Engineer: The target is a DUF4351 domain-containing protein from an unclassified Thermosynechococcus, possibly just one domain.

Target sequence: MYKFTELSREEVLRMLGFTTEELKRTRFYQEVYAEAREEVLQQGLQQGLQQGETLVVLRQLRRRFGELPAGLEERIRQLPAHQIEALAEALLDFTDLEEVFAWLEHST

Starting antibody Fv, each chain numbered sequentially: VH: QVQLQESGPGLVKPSETLSLTCSVSGASISKNSWIWIRQPAGKGLEWIGRFYKLGFAYYNPSLRSRVTMSVDTSKNQFSLKLTSVTAADTAVYYCARIVYSRRRGNIMDYWGQGTLVTVSS VL: DIQMTQSPATLSASVGDRVSITCRASQSIDDRLAWYQQKPGKAPKLLIYKASNLYSGVPSRFSGSGSGSEFTLTISSLQPDDFAIYYCQQSKGHPWTFGQGTKVEIK

Predicted structure:
């Protein structure tokens, strides 16, 4: 397969005499923009779902243990989705904030 | 046997920074939780702040804007800095170890001997 | 903050007396209450954890009771070594807070 950047395809078209303005108006340019837009939307959806899961975990931690130590929220926001989900299940068994730190030490 | 010892200047001028170090022997600083507590003359005990494992700190909200705590694992020491001190910060300062288990909860099982810090011109 | 109020502030007693110190929390702290003993010039020492459990090495004449918002430290037969200041301390919520202390002194 030909897996060149769009720039490589654009270079071929330029060699065939297309201007920059003509390339912007071509179907090729429209397809590149549509692909980029769809990729950004999918990334935004995944980020939104992860942020939602994180918010719920943080709310549960605050309800169970009160105000969280400085930096803990940021550390939890940086966890990948599978670890956030694992923490959400594990915290059901926690009785003290020290168990959150033990979990973080073991699981990350 | 775990032992803790506070060290630092006994006299600090107003508006300056109080700096104290707790030296720990018999336990790894990185595997335990630690706390600073102070006691003004003839008064009760006041929690300043604690380290959790992994270096997370929680400071008493009443002092949080002026307090920083840090750890030096190579020297097995943890430290306290309190900025912009006044006479109200004159107290005996203690460091202690916090141990947690589901059976015992959080307890402060080992304490340093305490060090008096006087804030005076 | 959870306020801890001790009574009495000072307790005068003789060797052999049974004495009790009360600690009240401003809200329920379940059983998250510890008792400490402090002698002049010394750091506090843990006596009782989780309201009623005797810490290792503490004489059996010390006992604790209570839950929720009211707690009692009892010394069943006061000894010369027991004249000190006693503090309750809650660990339910941050910041952890102490009672103002009860001085037990010789009558």
């Amino acid at each position: 397969m030909y897996k060149f950047t769009e720039l490589s395809r654009e270079e071929v078209l330029r060699m065939l005499g297309f201007t920059t303005e003509e390339l912007k108006r071509t179907r090729f340019y429209q397809e590149v923009y549509a692909e980029a837009r769809e990729e950004v939307l999918q990334q935004g959806l995944q980020q939104g779902l992860q942020q939602g899961e994180t918010l719920v975990v943080l709310r549960q931690l605050r309800r169970r243990f009160g105000e969280l130590p400085a930096g803990l929220e940021e550390r939890i926001r940086q966890l990948p989705a599978h670890q956030i989900e694992a923490l959400a299940e594990a915290l059901l068994d926690f009785t003290d904030l020290e168990e959150v730190f033990a979990w973080l030490e073991h699981s990350t | 046997q775990v032992q803790l010892q506070e060290s630092g200047p006994g006299l600090v001028k107003p508006s300056e920074t109080l700096s104290l170090t707790c030296s720990v022997s018999g336990a790894s600083i990185s595997k335990n939780s630690w706390i600073w507590i102070r006691q003004p003359a003839g008064k009760g005990l006041e929690w300043i702040g604690r380290f959790y494992k992994l270096g997370f700190a929680y400071y008493n909200p009443s002092l949080r804007s002026r307090v920083t705590m840090s750890v030096d694992t190579s020297k097995n020491q943890f430290s306290l800095k309190l900025t912009s001190v006044t006479a109200a910060d004159t107290a005996v300062y203690y460091c202690a170890r916090i141990v947690y288990s589901r059976r015992r909860g959080n307890i402060m099982d080992y304490w340093g001997q305490g060090t008096l810090v006087t804030v005076s011109s | 903050d959870i306020q801890m109020t001790q009574s009495p502030a000072t307790l005068s007693a003789s060797v052999g007396d049974r004495v009790s110190i009360t600690c009240r929390a401003s809200q329920s702290i379940d059983d998250r209450l510890a008792w400490y003993q402090q002698k002049p010039g010394k750091a506090p020492k843990l006596l009782i954890y989780k309201a009623s459990n005797l810490y290792s090495g503490v004489p059996s004449r010390f006992s604790g009771s209570g839950s929720g918002s009211e707690f009692t430290l009892t010394i069943s037969s006061l000894q010369p070594d027991d004249f000190a200041i006693y503090y309750c301390q809650q660990s339910k919520g941050h910041p952890w807070t102490f009672g103002q202390g009860t001085k037990v002194e010789i009558k």

Where is the site?

Analyst: On helices and loops spanning target Glu67 to Arg75 and Asp93 to Glu105, where acidic residues surround hydrophobic Pro69, Leu97 and Phe101. All structures and binding changes here are computed, not measured.

Engineer: Tell me what heavy S33R with N106R does to affinity.

Analyst: Lowers it sharply, by prediction. Heavy Ser33 and Asn106 hydrogen-bond to target Glu98 and Asp96. Arginines suit those charges but may be too bulky; the mutant has no reliable pose to check.

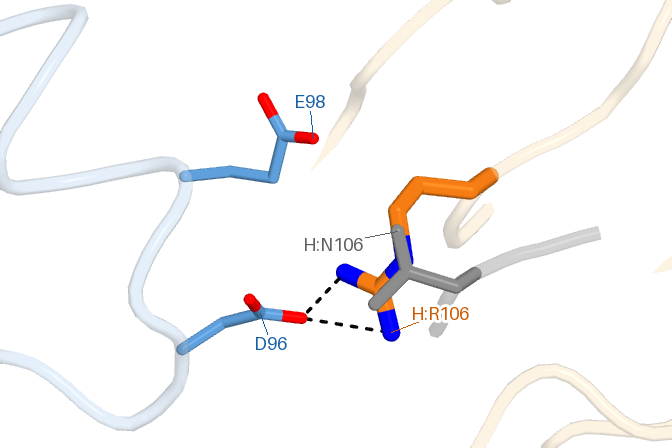
Heavy N106R near Asp96 and Glu98, with the old side chain gray, the new orange and target residues blue. Dashes in these pictures mark polar contacts in a single prediction; a bond that most other predictions lack is treated as absent in the text.

Engineer: Do heavy L54M and Y58N cost us any binding?

Analyst: No, predicted binding holds, and the template, our best design so far, stays. Heavy 54 shifts from target Leu104 and Glu105 to Phe101. Heavy 58 loses target Glu67 but keeps Pro69. A new salt bridge from heavy Arg50 to target Asp96 may compensate.

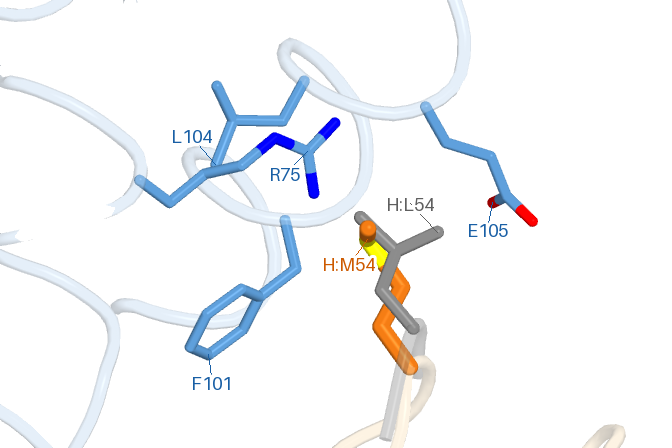
Heavy L54M near target Phe101, Leu104 and Glu105.

Engineer: Heavy Y52F, L54K, F56Y and R102N: keep or toss?

Analyst: Toss; predicted binding plunges, with no trustworthy pose. The swaps alter the hydrophobic contacts around target Phe101 and remove heavy Arg102's salt bridge to target Glu99. None can be blamed alone.

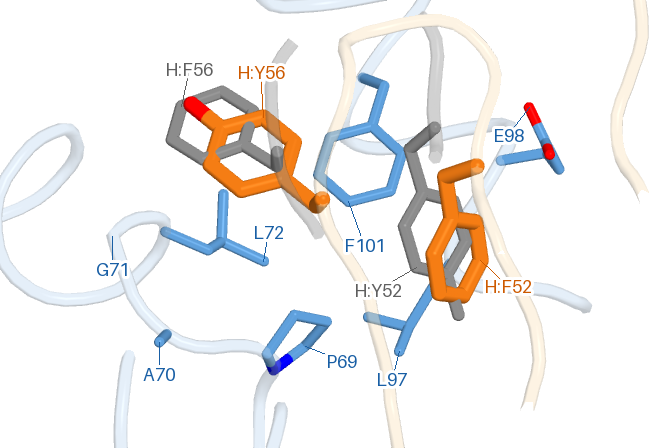
Heavy F56Y and Y52F near target Pro69, Leu72 and Phe101.

Engineer: What do heavy Y52W, K53R, F56L and Y58L do to affinity?

Analyst: Leave it about unchanged in the model, so the template stands. Heavy Trp52 still covers target Pro69 and Phe101, and heavy Arg53 gains a salt bridge to target Glu105. The smaller leucines give up target Arg75 and the hydrogen bond to Glu67, perhaps cancelling that gain.

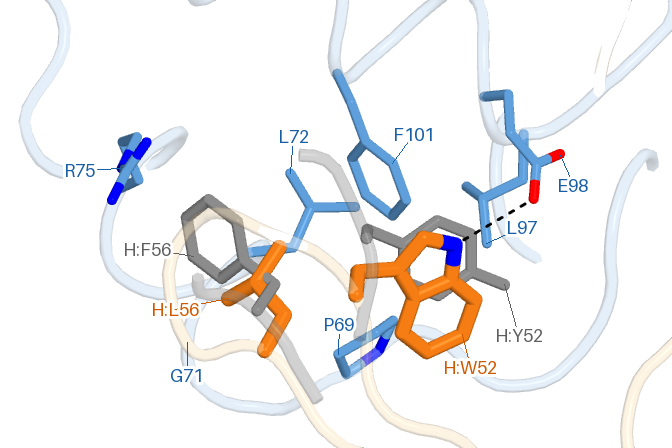
Heavy F56L and Y52W near target Pro69, Arg75 and Phe101.

Engineer: Do heavy A57T and R104T cost us anything?

Analyst: No, predicted binding improves, making this the template. Heavy 57 keeps its backbone hydrogen bond to target Ala70, and heavy 104 has no lasting contact either way. Heavy Lys53 now pairs with target Glu105, but the swaps' own contacts don't explain the gain.

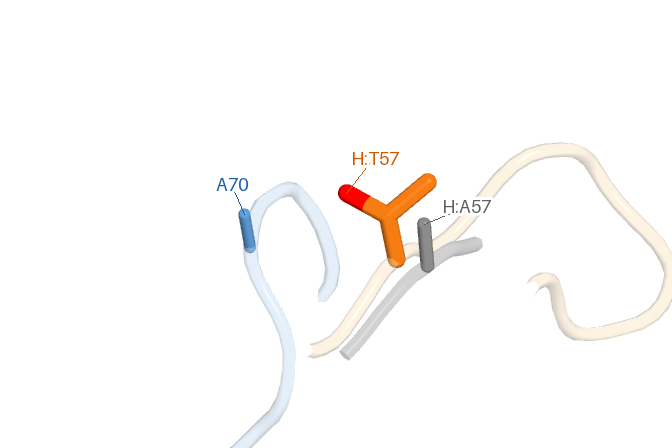
Heavy A57T beside target Ala70.

Engineer: Heavy L54N with Y58D: keep or toss?

Analyst: Toss; modelled binding worsens. Heavy 54 moves from target Glu105 to Phe101. Heavy Asp58 loses tyrosine's hydrogen bond to target Glu67, and its negative charge probably suits that acidic neighbor poorly.

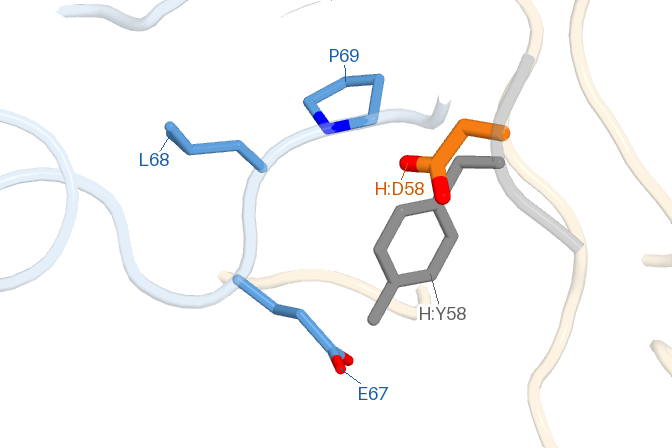
Heavy Y58D near target Glu67 and Pro69.

Engineer: Tell me what heavy Y52L with R102Y does.

Analyst: Lowers expected affinity. Heavy Leu52 keeps target Phe101 but loses Pro69. Heavy Tyr102 merely grazes target Thr95, whereas arginine bonds to Asp93's backbone and pairs with Glu99. Either loss could matter.

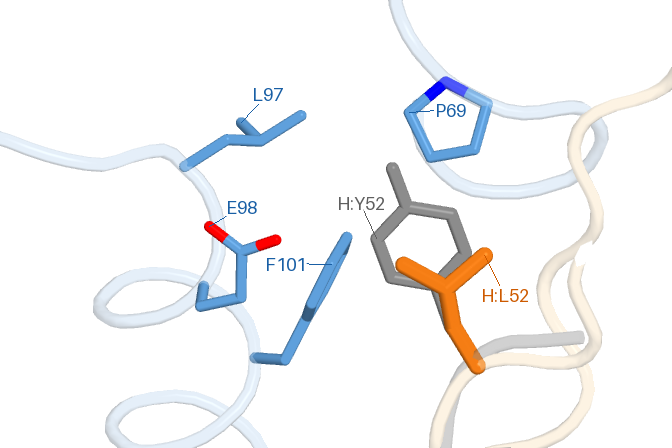
Heavy Y52L near target Pro69 and Phe101.

Engineer: Is there a cost to heavy T57A, Y100F and N106S with light H94Q?

Analyst: No, this mutant gains predicted binding and becomes the template. Heavy Phe100 lies against target Asp96, Glu98 and Glu99 as tyrosine does, while heavy Ser106 takes over the hydrogen bond to Asp96. Light Gln94 just reaches target Glu67 and Leu97, and heavy 57 loses its backbone bond. The credit can't be divided.

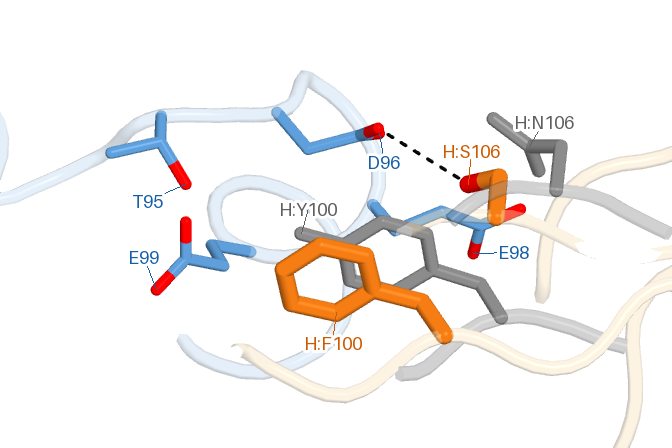
Heavy Y100F and N106S near target Asp96, Glu98 and Glu99.

Engineer: Heavy R50F with F100I: keep or toss?

Analyst: Toss; computed binding falls steeply, leaving the pose uncertain. Heavy Phe50 cannot replace arginine's salt bridge to target Glu98, and branched heavy Ile100 probably covers the acidic stretch less well than a flat ring.

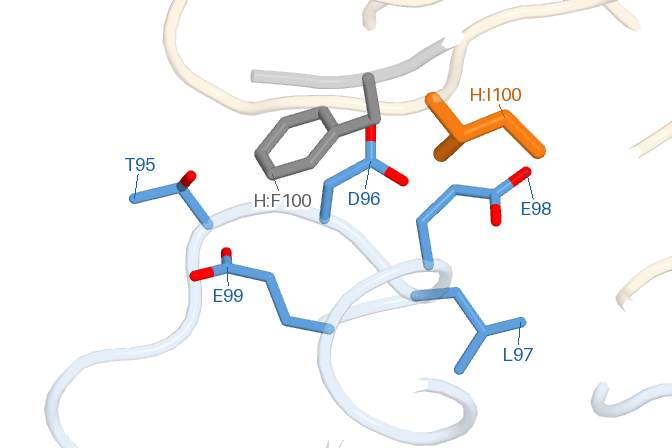
Heavy F100I, laid onto the template's pose, near target Asp96, Glu98 and Glu99.

Engineer: What do heavy Y52M and Y58K do to affinity?

Analyst: Lower it greatly, in prediction, with no dependable pose. Both template tyrosines rest on target Pro69. Earlier mutants tolerate losing the ring at heavy 58, so losing both rings, or the one at heavy 52, may be the trouble.

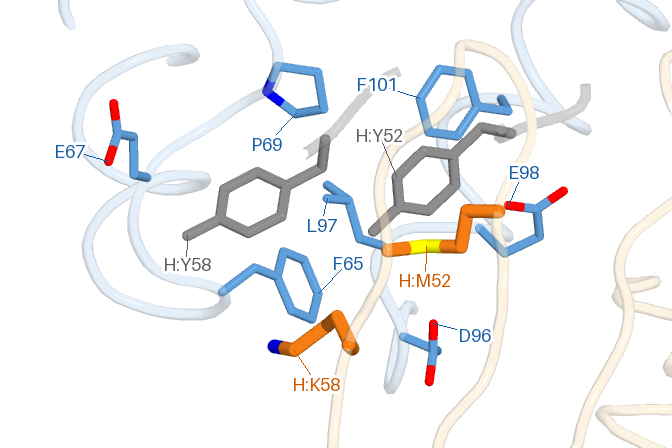
Heavy Y52M and Y58K near target Glu67, Pro69 and Phe101.

Engineer: Do heavy Y58H and S106A cost us binding?

Analyst: Yes, a large predicted loss. Heavy His58 still meets target Pro69 and bonds to Glu67's backbone. Heavy Ala106 lacks serine's hydroxyl and loses the hydrogen bond to target Asp96, a plausible but unisolated cause.

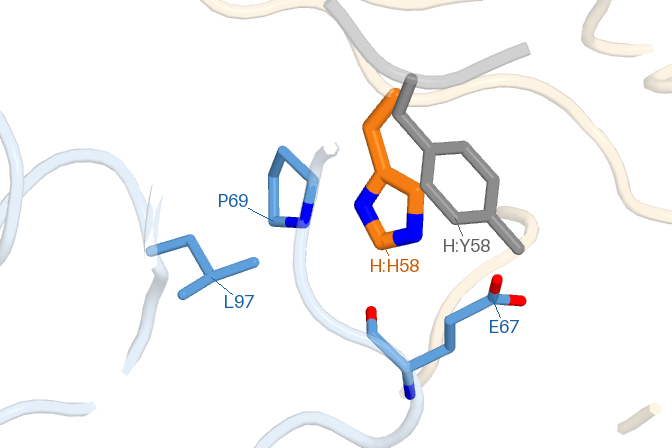
Heavy Y58H near target Glu67, Pro69 and Leu97.

Engineer: Heavy K53R with light P95S: keep or toss?

Analyst: Keep; predicted binding improves, and this is now the template. Where lysine only brushes the target, heavy Arg53 lies against Phe101 and Ala102 and forms a salt bridge with Glu105. Light 95 makes no stable contact, but neighboring light Gln94 settles onto target Pro69 and Leu97 and bonds to Glu67's backbone. Either swap may contribute.

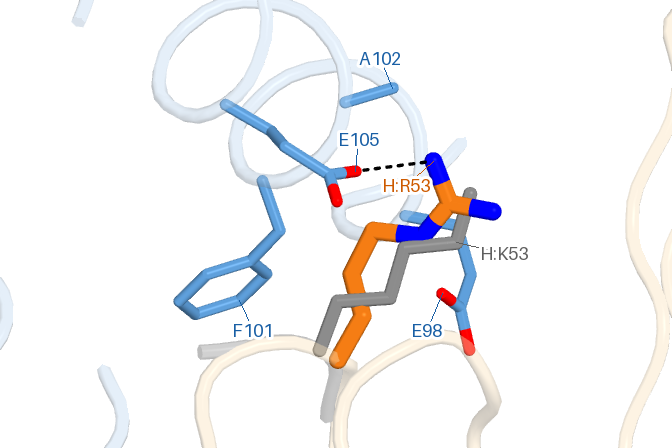
Heavy K53R near target Phe101, Ala102 and Glu105.

Engineer: Tell me what heavy K31R with A57T does.

Analyst: Lowers modelled affinity sharply. Heavy 31 loses its faint touch on target Glu105. Heavy Thr57 restores the backbone bond to target Ala70, but heavy Ser33 and Arg50 both release target Glu98. Threonine also appears in an earlier improvement, so its effect may depend on context.

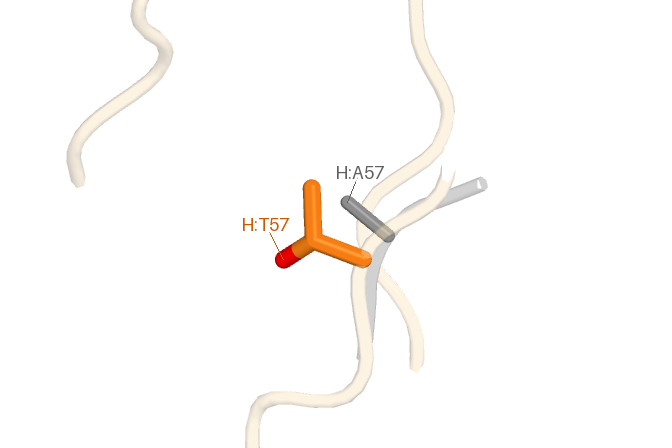
Heavy A57T, with no target residue near enough to draw.

Engineer: Do heavy R53I and light R32Q cost us anything?

Analyst: Yes, predicted binding collapses, and no convincing pose emerges. The swaps remove the positive charges paired with target Glu105 and Asp96 respectively, which this acidic surface probably favors.

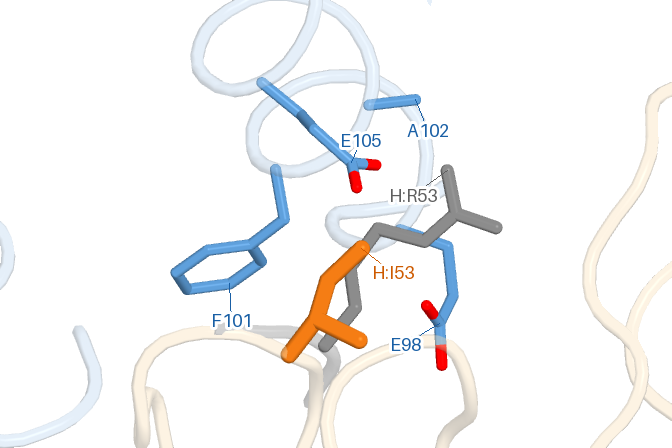
Heavy R53I, laid onto the template's pose, near target Phe101 and Glu105.

Engineer: Heavy S33E with L54Q: keep or toss?

Analyst: Toss; expected binding is far weaker. Heavy Glu33 replaces a hydrogen bond to target Glu98 with a like charge, likely repelling it. Polar heavy Gln54 abandons leucine's contacts with target Leu104 and Glu105.

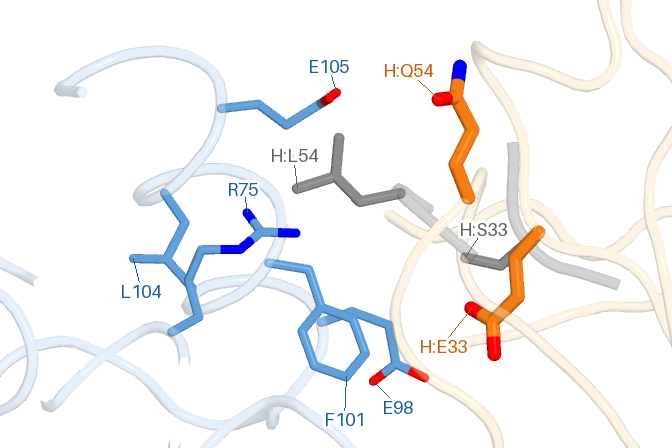
Heavy L54Q and S33E near target Glu98, Leu104 and Glu105.

Engineer: What do heavy L54G, A57T and M108L with light Q94N do to affinity?

Analyst: Lower it, the model predicts. Heavy Gly54 has no side chain for target Leu104. Shorter light Asn94 keeps the bond to target Glu67's backbone but loses Pro69 and Leu97. Heavy 108 stays off the interface, and heavy Thr57 again bonds to target Ala70 while heavy Ser33 and Arg50 lose Glu98.

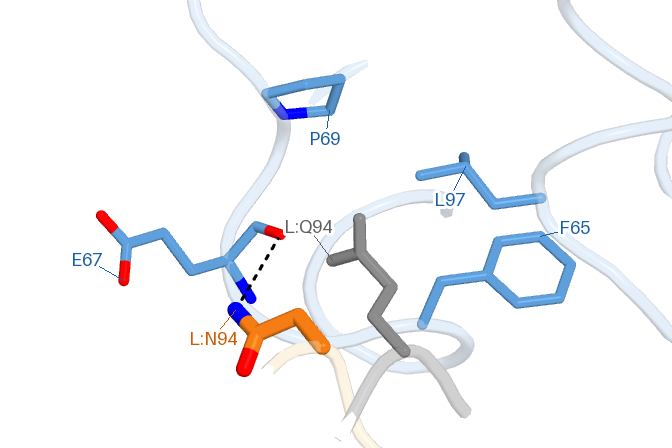
Light Q94N near target Glu67, Pro69 and Leu97.

Engineer: Do heavy L54M and F100T cost us binding?

Analyst: Yes, heavily, by prediction. Heavy Met54 keeps leucine's contacts, so suspicion falls on small heavy Thr100, which no longer reaches target Glu99. Heavy Arg50 also loses its salt bridge to target Glu98, though heavy Arg53 gains one.

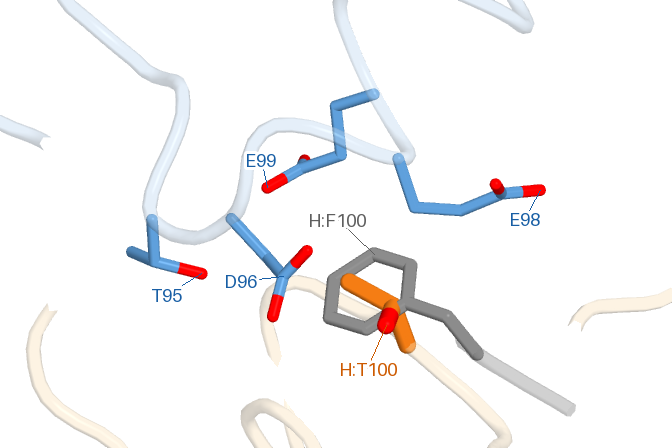
Heavy F100T near target Asp96, Glu98 and Glu99.

Engineer: Which design is best overall?

Analyst: The template carrying heavy K53R, Y100F, R104T and N106S with light H94Q and P95S. It is predicted to bind far better than the start, with moderate confidence in the interface.

Its sequence: VH: QVQLQESGPGLVKPSETLSLTCSVSGASISKNSWIWIRQPAGKGLEWIGRFYRLGFAYYNPSLRSRVTMSVDTSKNQFSLKLTSVTAADTAVYYCARIVFSRRTGSIMDYWGQGTLVTVSS VL: DIQMTQSPATLSASVGDRVSITCRASQSIDDRLAWYQQKPGKAPKLLIYKASNLYSGVPSRFSGSGSGSEFTLTISSLQPDDFAIYYCQQSKGQSWTFGQGTKVEIK

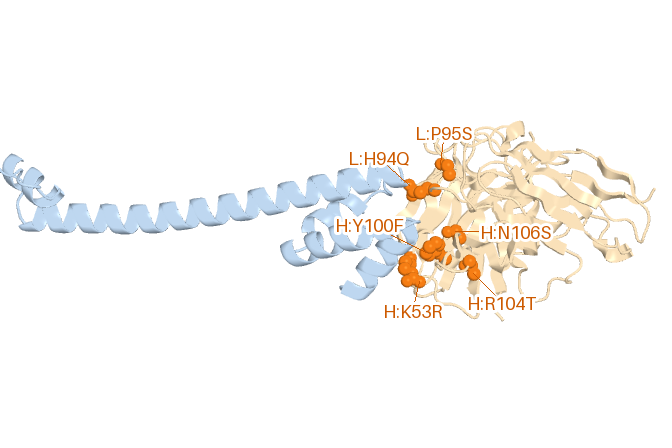
The final complex, with the target pale blue, the binder pale orange and side chains differing from the start as orange spheres.

Engineer: What does this target want from a binder?

Analyst: The predictions favor positive charges around a hydrophobic center, though every mutant combines swaps, so single positions are inferences. Arginines at heavy 50, 53 and 102 and light 32 pair with target Glu98, Glu105, Glu99 and Asp96 respectively. Small hydrogen-bonding side chains suit heavy 33 and 106.

An aromatic at heavy 52 spans target Pro69 and Phe101, and another at heavy 100 covers the acidic stretch. Hydrophobic heavy 54 and 56 flank the center, while heavy Tyr58 and light Gln94 meet target Glu67 and Pro69.

The predictions argue against acids at heavy 33 or 58, arginines at heavy 33 and 106 together, removing the rings at heavy 52 or 100, and neutralizing the salt-bridging arginines.